# Side-chain swaps in a nanobody against a TfoX domain protein

The target was a TfoX domain protein from Hyphomicrobiales, possibly a single domain of it.

Target sequence: MAVSPQFRPHVVDLLMPLGPIDTKRMFGGLSVRCAGRHFAVVIDDTLYLTSDEALRAELMARGGSVFTYAKRDRIVEAPRLVSVVEDLLEDPEALLPFARRSLEFATSGPGAVRPRSPRASA

Starting nanobody, numbered sequentially along the chain: EVQLVESGGGLVQPGGSLTLSCAASGSIDIIDAMAWYRQAPGKKRELVAGIDDDGKTDYMDSVKGRFTISRDNAKNSVYLQMNSLRAEDTAVYYCAAFSFEDALRVYWGQGTLVTVSS

The two are predicted to dock like this:
Amino acid sequence: MAVSPQFRPHVVDLLMPLGPIDTKRMFGGLSVRCAGRHFAVVIDDTLYLTSDEALRAELMARGGSVFTYAKRDRIVEAPRLVSVVEDLLEDPEALLPFARRSLEFATSGPGAVRPRSPRASA
Amino acid sequence: EVQLVESGGGLVQPGGSLTLSCAASGSIDIIDAMAWYRQAPGKKRELVAGIDDDGKTDYMDSVKGRFTISRDNAKNSVYLQMNSLRAEDTAVYYCAAFSFEDALRVYWGQGTLVTVSS
């Protein structure tokens, strides 16, 4: 894993309006956390946001890609990790709403206005 | 959901050896990598060693050459062989499993205490 010396501080500065941002080394990359809660990762100088289906579609429409990795004999997609393109990394006003949604999805949200349907038995 | 059960902690003399084990159960197909972390009193939890599904390993600098991480896919287990133990290795050691499909979600064990003392 290689993260250039300037990329980590750039990500922290960019995301600081969400709250207290820190990073922790993990296997495969850097965990990006807000108030101690993991919501994003940096892998090979690429920021990935934890994304539900709607956020994934929007980030991909902006040019983002789903994280993929090799697992033995196949390429596997991780559809909940979607990259932030350079245009967004240079535009905090455009990025921060996406990052805030990512943080909300990655953490349990108390008092949600729209309760989810119960899971059906298989 | 993934459950991790650690074992093998204990009291050992400086220069001694100890093997930690971690067995995974539950939804093990979602596990893409496993690792050991440790937390000494008053310090933040830190990555000690990790191993991915392809067998690629990573180690913190202070344990390179002394610790070896390995896995047994048939038992869904990961091991940490700790040799040449030092007092600064004293910590609670936590097994961790990572699911890349679940946004690099980390599953944690309860921890096992390793004490290196005369």

All structures and outcomes described here were predicted by computation, and none was measured in an experiment.

Variant 1. Asp32→Val + Asp52→Ile + Phe100→Tyr gave weaker predicted binding than the starting nanobody. The binder's Asp32 had hydrogen-bonded to target Tyr69 and formed a salt bridge with target Lys71, neither of which a valine side chain can do. That loss may have mattered, but the variant could not be placed reliably on the target. The starting nanobody remained the working design.

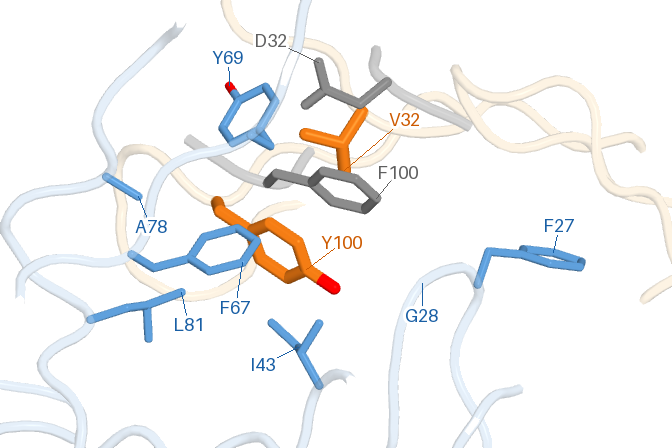
Phe100→Tyr and Asp32→Val are shown near target Phe27, Phe67 and Tyr69, with old side chains gray, new ones orange and target residues blue. Here and below, any dashes link polar atoms that lie close in one sampled model; the description keeps to bonds found in a majority of the models.

Variant 2. Leu104→Gly raised predicted affinity. This CDR3 leucine had rested against target Met26, Val41 and Leu81, which glycine only grazed. Elsewhere, binder Asp53 gained a salt bridge with target Arg72, and binder Phe100 reached target Met26. Removing the side chain may have let the rest of the nanobody settle more favorably. Gly104 entered the working design.

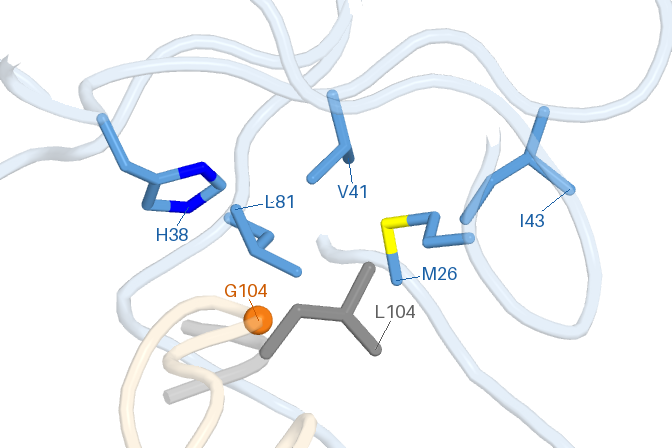
Leu104→Gly is shown with target Met26, His38, Val41 and Leu81.

Variant 3. Asp58→Glu + Phe100→Tyr + Val106→Phe left predicted affinity about the same. Glutamate preserved the salt bridge to target Arg25, and tyrosine kept the same largely hydrophobic neighbors as phenylalanine. The binder's new Phe106 added contact with target Met26 without evident net benefit, and the swaps were not kept.

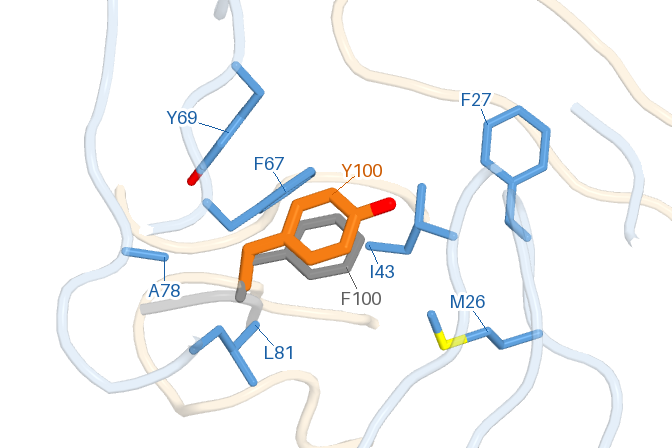
Phe100→Tyr is shown among target Met26, Ile43, Phe67, Tyr69 and Leu81.

Variant 4. Asp52→Tyr + Asp102→Leu + Arg105→Met made a poorer predicted binder. Tyrosine still lay against target Phe27 and methionine met target Gly111, but leucine could not replace the aspartate's salt bridge with target Arg80. Binder Glu101 also lost contact with target Val76. No single swap could be blamed, and all three were dropped.

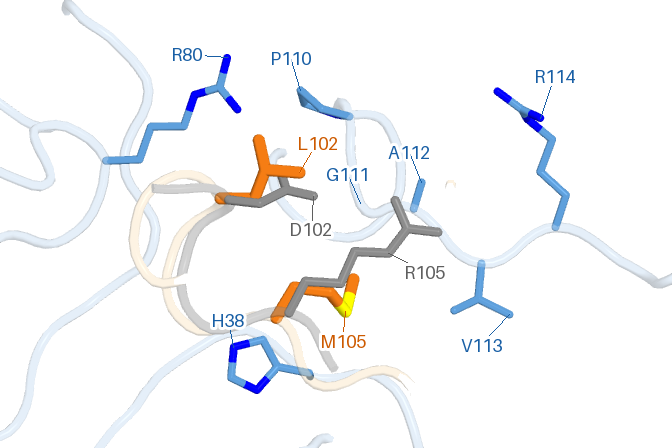
Arg105→Met and Asp102→Leu are shown near target Arg80, Pro110 and Gly111.

Variant 5. With Phe100→Tyr + Glu101→Gln + Ala103→Gly, predicted binding was stronger. Binder Glu101 had simply leaned on target Val76, whereas glutamine hydrogen-bonded to target Tyr69 and the backbone of target Glu77. An amide can donate hydrogen bonds that a carboxylate cannot, which may have contributed. Tyrosine retained most of the old ring's contacts, and glycine kept the backbone hydrogen bond to target His38. All three CDR3 swaps were carried forward.

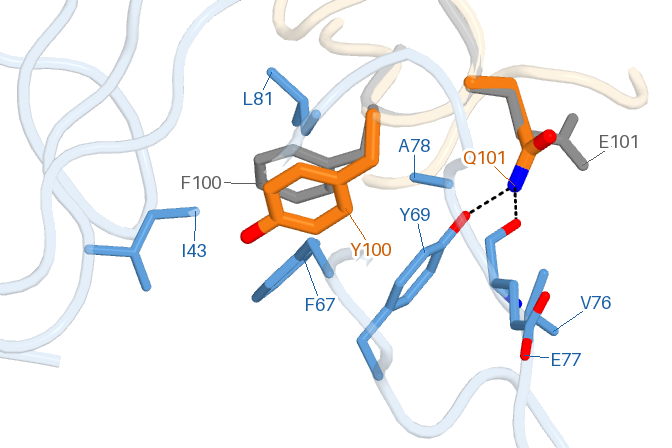
Phe100→Tyr and Glu101→Gln are shown with target Phe67, Tyr69, Val76 and Glu77.

Variant 6. Gly104→His was predicted to be harmful. Unlike glycine, histidine pressed against target Met26, Gly28 and Val41 and hydrogen-bonded to the target backbone at Phe27 and Gly28. However, the binder's Tyr37, Leu47 and Asp58 all lost their interactions with target Arg25. Bulk here seemed to buy local contacts at the expense of others, so glycine stayed.

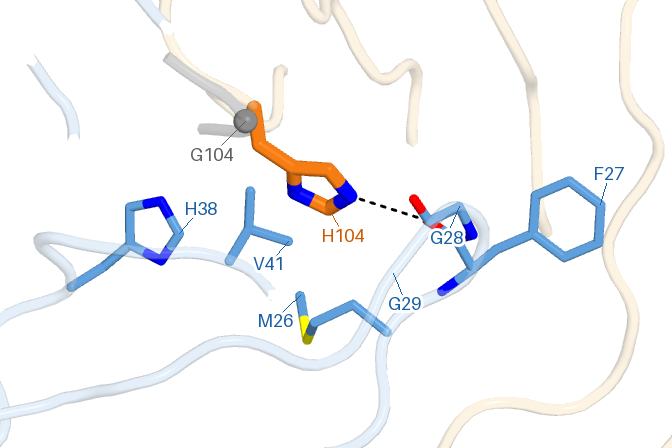
Gly104→His is shown beside target Met26, Phe27, Gly28 and Val41.

Variant 7. Gly50→Ser + Asp53→Arg + Gly103→Asp caused a large fall in predicted affinity. Binder Asp53 in CDR2 had paired with target Arg72, and arginine instead brought a positive charge close to target Lys71. Although the new Asp103 formed a salt bridge with target Arg80, the nanobody shifted, and its Ile31 lost a backbone hydrogen bond to target Lys71. Charge repulsion was a plausible cause, though not an isolated one. The variant was discarded.

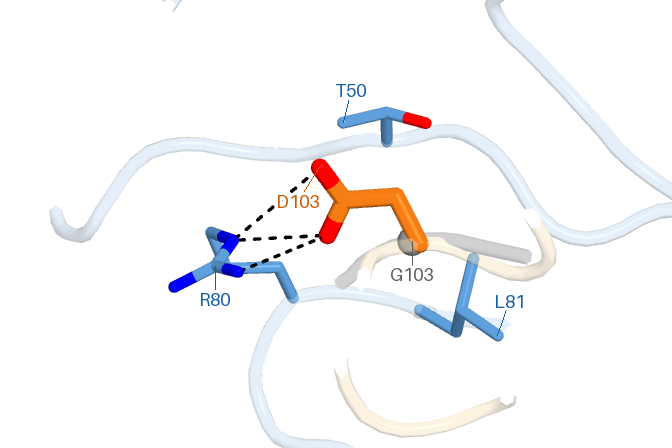
Gly103→Asp is shown with target Thr50, Arg80 and Leu81.

Variant 8. Asp29→Glu + Asp54→Met + Lys56→Met was predicted to be harmless, with no clear gain. Binder position 29 lost its backbone hydrogen bond to target Lys71, and position 54 traded a hydrogen bond to the backbone of target Arg72 for contact with target Ala70. Either side chain at binder position 56 only brushed target Phe27. The lost bonds appeared dispensable or compensated, and the working design was unchanged.

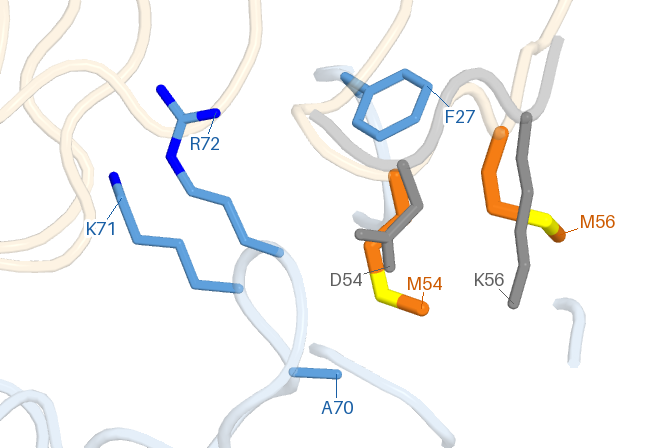
Asp54→Met and Lys56→Met are shown near target Phe27, Ala70, Lys71 and Arg72.

Variant 9. Arg105→Tyr made little difference to predicted binding. Arginine had skimmed target His38 and Gly111, while the tyrosine ring settled against that histidine. The closer contact brought no clear advantage, and the swap was not adopted.

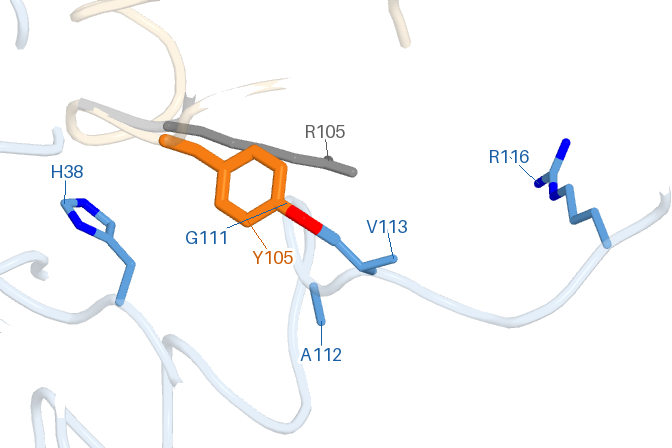
Arg105→Tyr is shown with target His38, Gly111 and Val113.

Variant 10. Asp29→Gln + Gly50→Glu + Tyr100→Trp was about level with the working design by the score. The larger tryptophan kept tyrosine's partners and added target Met26 and Gly28. Meanwhile the nanobody moved, losing the links from its Ile31 to target Lys71 and from its Tyr37 and Leu47 to target Arg25. Gains and losses may have cancelled, and nothing was carried forward.

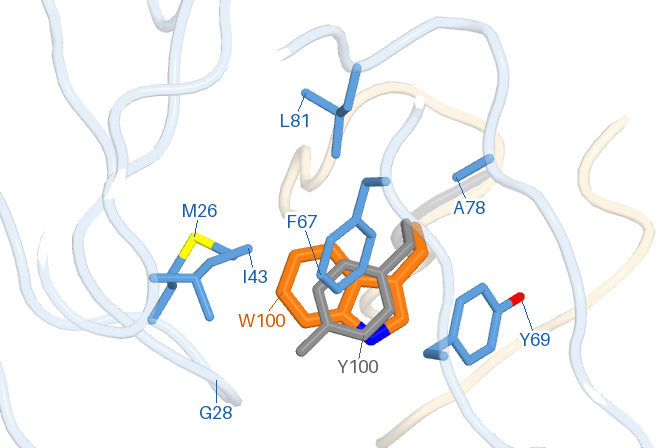
Tyr100→Trp is shown among target Met26, Gly28, Phe67 and Tyr69.

Variant 11. After Ala33→Ile + Asp52→Ser + Val106→Phe, predicted affinity was essentially unchanged. Isoleucine maintained alanine's contact with target Phe27, while serine gave up the one aspartate had made. Phenylalanine reached target Lys24, Met26 and Ser31, but binder Gln101 lost its hydrogen bond to the backbone of target Glu77. The working design stood.

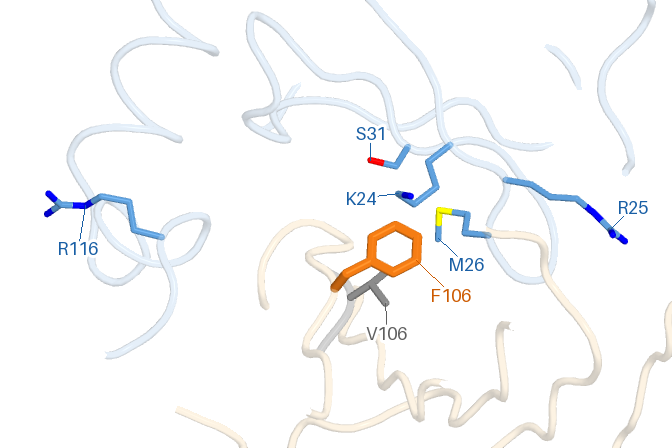
Val106→Phe is shown near target Lys24, Met26 and Ser31.

Variant 12. Asp52→Val + Gly103→Val + Gly104→Ile made a far poorer predicted binder. Binder position 52 still met target Phe27, but position 103 lost its backbone hydrogen bond to target His38, and isoleucine made only glancing contacts. Interactions with target Arg25 and Arg72 were also lost. Two β-branched residues may not have suited a loop shape that glycines allowed. The swaps were rejected.

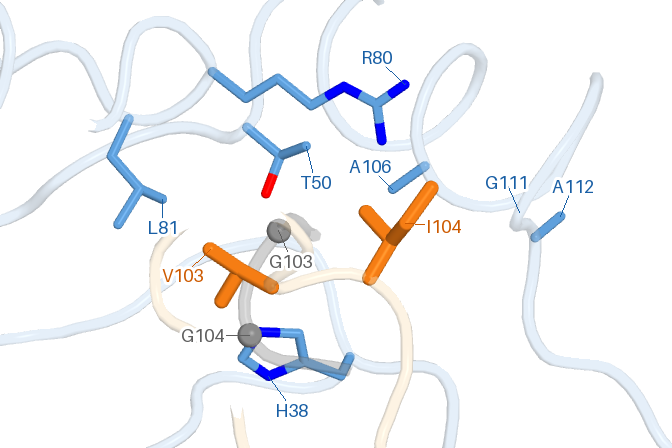
Gly104→Ile and Gly103→Val are shown near target His38, Thr50 and Leu81, with the old binder laid onto the new pose.

Variant 13. With Asp52→Thr + Gly104→Leu + Arg105→Tyr, predicted affinity fell. Threonine kept the contact with target Phe27, leucine leaned on target Val41, and tyrosine only grazed target His38. Binder Tyr37 and Leu47 again parted from target Arg25. Bulk at binder position 104 was the likeliest cause, given the single swaps in variants 2 and 6, and the variant was set aside.

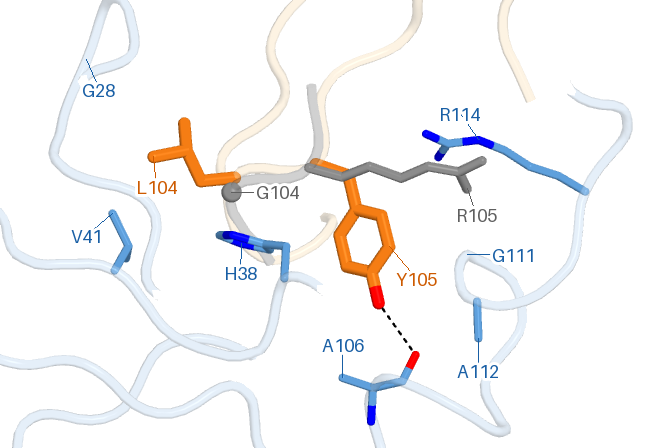
Gly104→Leu and Arg105→Tyr are shown with target Gly28, His38 and Val41.

Variant 14. Asp29→Lys + Asp58→Glu + Asp102→Glu was superior by the score. Binder Glu58 stayed against target Phe27 and gained a hydrogen bond to the backbone of target Gly28, while binder Arg105 reached target Val113. Yet this model lacked the earlier salt bridges to target Arg25 and Arg80 and the backbone bond from binder position 29 to target Lys71. The contacts did not readily explain the gain. All three swaps joined the working design.

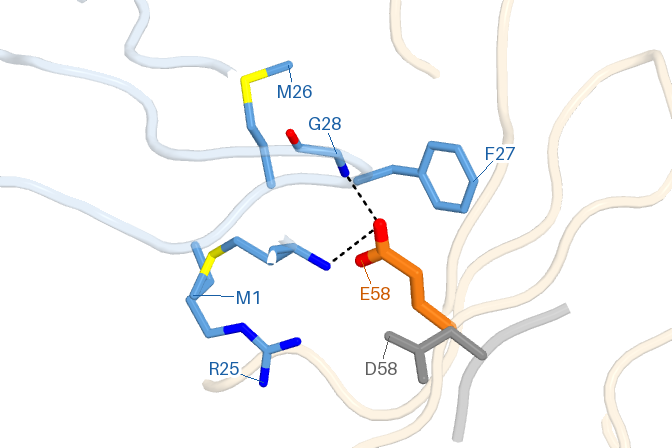
Asp58→Glu is shown beside target Arg25, Phe27 and Gly28.

Variant 15. Asp32→Ile + Gly50→Val + Glu58→Tyr gave much weaker predicted binding, and no dependable arrangement of the complex emerged. As in variant 1, a hydrophobic residue replaced the aspartate that had engaged target Tyr69 and Lys71. This pointed to binder Asp32 as an anchor, although the two larger side chains introduced near target Phe27 could also have interfered. None was kept.

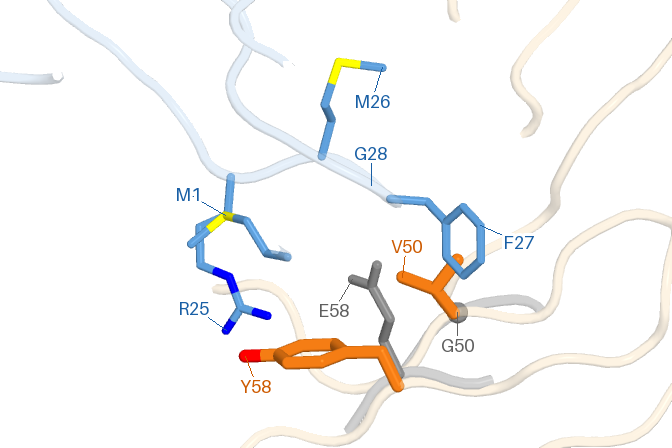
Glu58→Tyr and Gly50→Val are shown near target Arg25, Phe27 and Gly28, with the variant laid onto the earlier design's pose.

Variant 16. Ile30→Leu was neutral for predicted affinity. Neither side chain at this CDR1 position made lasting contact with the target, consistent with the lack of effect. Isoleucine was retained.

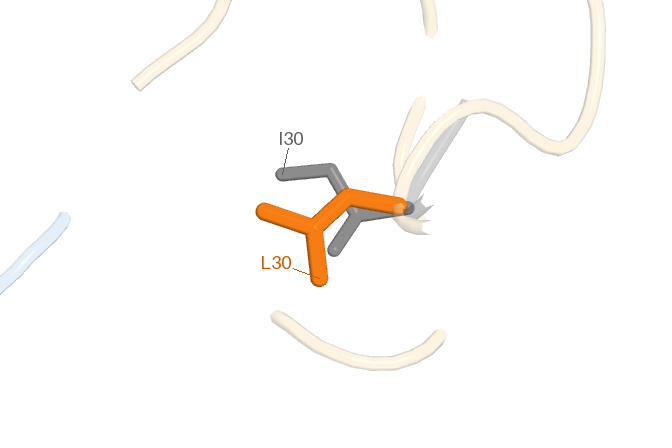
Ile30→Leu is shown with no target residue close enough to be drawn.

Variant 17. Ile51→Asn + Thr57→Gln + Gln101→Tyr was far inferior by the score. Tyrosine lay against target Pro79 but gave up glutamine's hydrogen bonds to target Tyr69 and Glu77. The two swapped CDR2 residues had hardly met the target, yet nearby Asp53 and Glu58 lost their bonds to target Arg72 and Gly28, respectively. Lost CDR3 bonds, a disturbed CDR2 or both may have outweighed a new salt bridge from binder Glu102 to target Arg80. The variant was dropped.

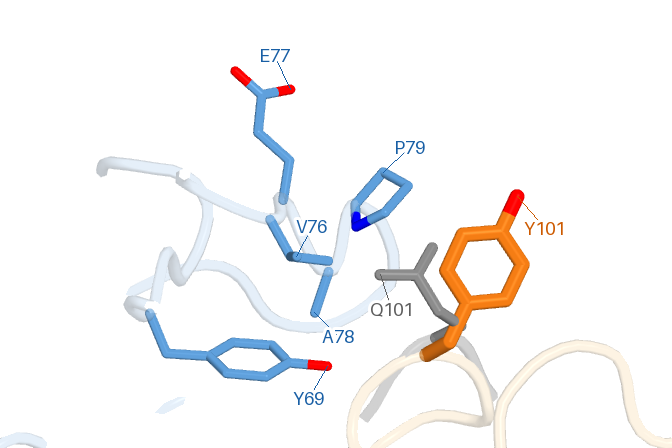
Gln101→Tyr is shown with target Tyr69, Glu77 and Pro79.

Variant 18. Arg105→Tyr, now on the updated working design, left predicted binding much as it was. Arginine's contact with target Val113 gave way to tyrosine's with target Arg114, an apparently even exchange. The working design kept arginine.

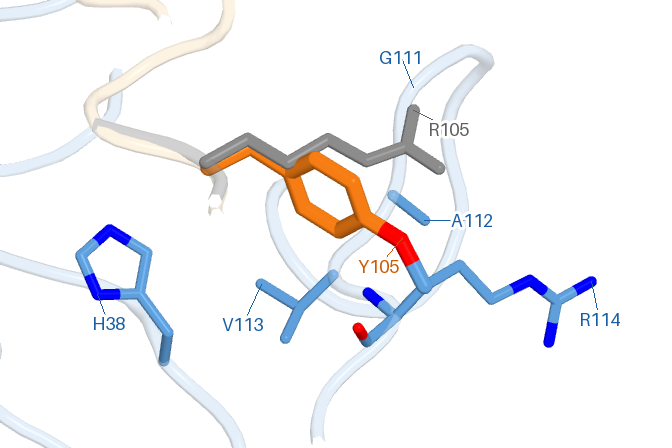
Arg105→Tyr is shown near target His38, Val113 and Arg114.

Variant 19. Ala33→Ile + Asp52→Ser + Arg105→Tyr produced a better predicted binder. Isoleucine and serine both rested against target Phe27, as their predecessors had, and tyrosine met target Pro110 in place of Val113. Binder Leu47 gained contact with target Met26, while binder Asp54 lost its hydrogen bond to the backbone of target Arg72. Each swap had appeared in a neutral variant, so the benefit may have depended on their combination or on the swaps adopted in variant 14. All three were kept.

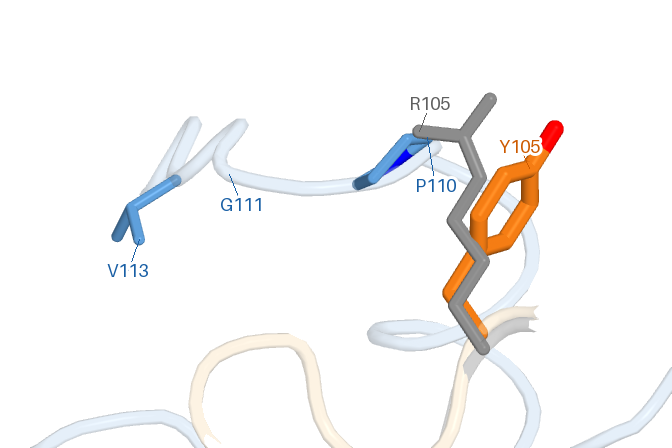
Arg105→Tyr is shown with target Pro110, Gly111 and Val113.

Variant 19 was the best design overall, a far better predicted binder than the starting nanobody, with a confidently modelled interface. It carried Asp29→Lys + Ala33→Ile + Asp52→Ser + Asp58→Glu + Phe100→Tyr + Glu101→Gln + Asp102→Glu + Ala103→Gly + Leu104→Gly + Arg105→Tyr.

Final sequence: EVQLVESGGGLVQPGGSLTLSCAASGSIKIIDIMAWYRQAPGKKRELVAGISDDGKTEYMDSVKGRFTISRDNAKNSVYLQMNSLRAEDTAVYYCAAFSYQEGGYVYWGQGTLVTVSS

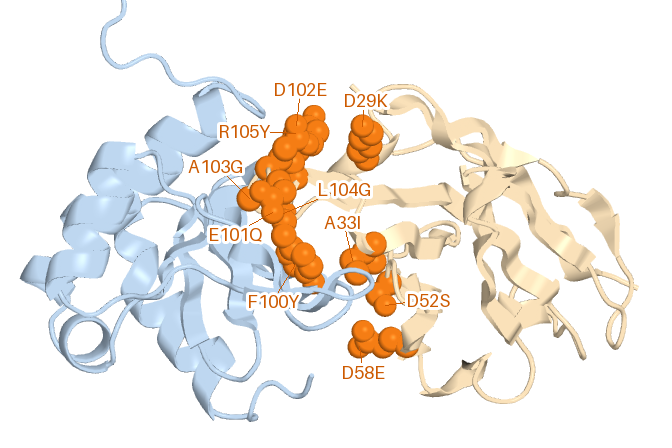
The whole final complex is shown with the target pale blue, the binder pale orange and the side chains that differ from the start as orange spheres.

The predictions favored acidic binder residues facing the target's positive charges. In the final model, binder Asp32 paired with target Lys71, Asp53 with target Arg72, and Glu58 with target Arg25. The target's hydrophobic Met26 and Phe27 were covered largely by the binder's nonpolar Ile33, Leu47 and Phe98, with the small Ser52 alongside.

In the binder's CDR3, the predictions favored an aromatic ring at 100 against target Phe67, Tyr69 and Leu81, a hydrogen-bonding amide at 101, and a small residue at 103 whose backbone could reach target His38. Glycine at binder position 104 had the firmest support, because single swaps isolated its effect. Binder positions 29, 30, 105 and 106 were more tolerant.

The clearest thing to avoid was bulk at binder position 104, even when it added contacts. On the less certain evidence of combined swaps, the predictions also disfavored a hydrophobic residue at 32, a positive charge at 53 and an aromatic ring in place of Gln101.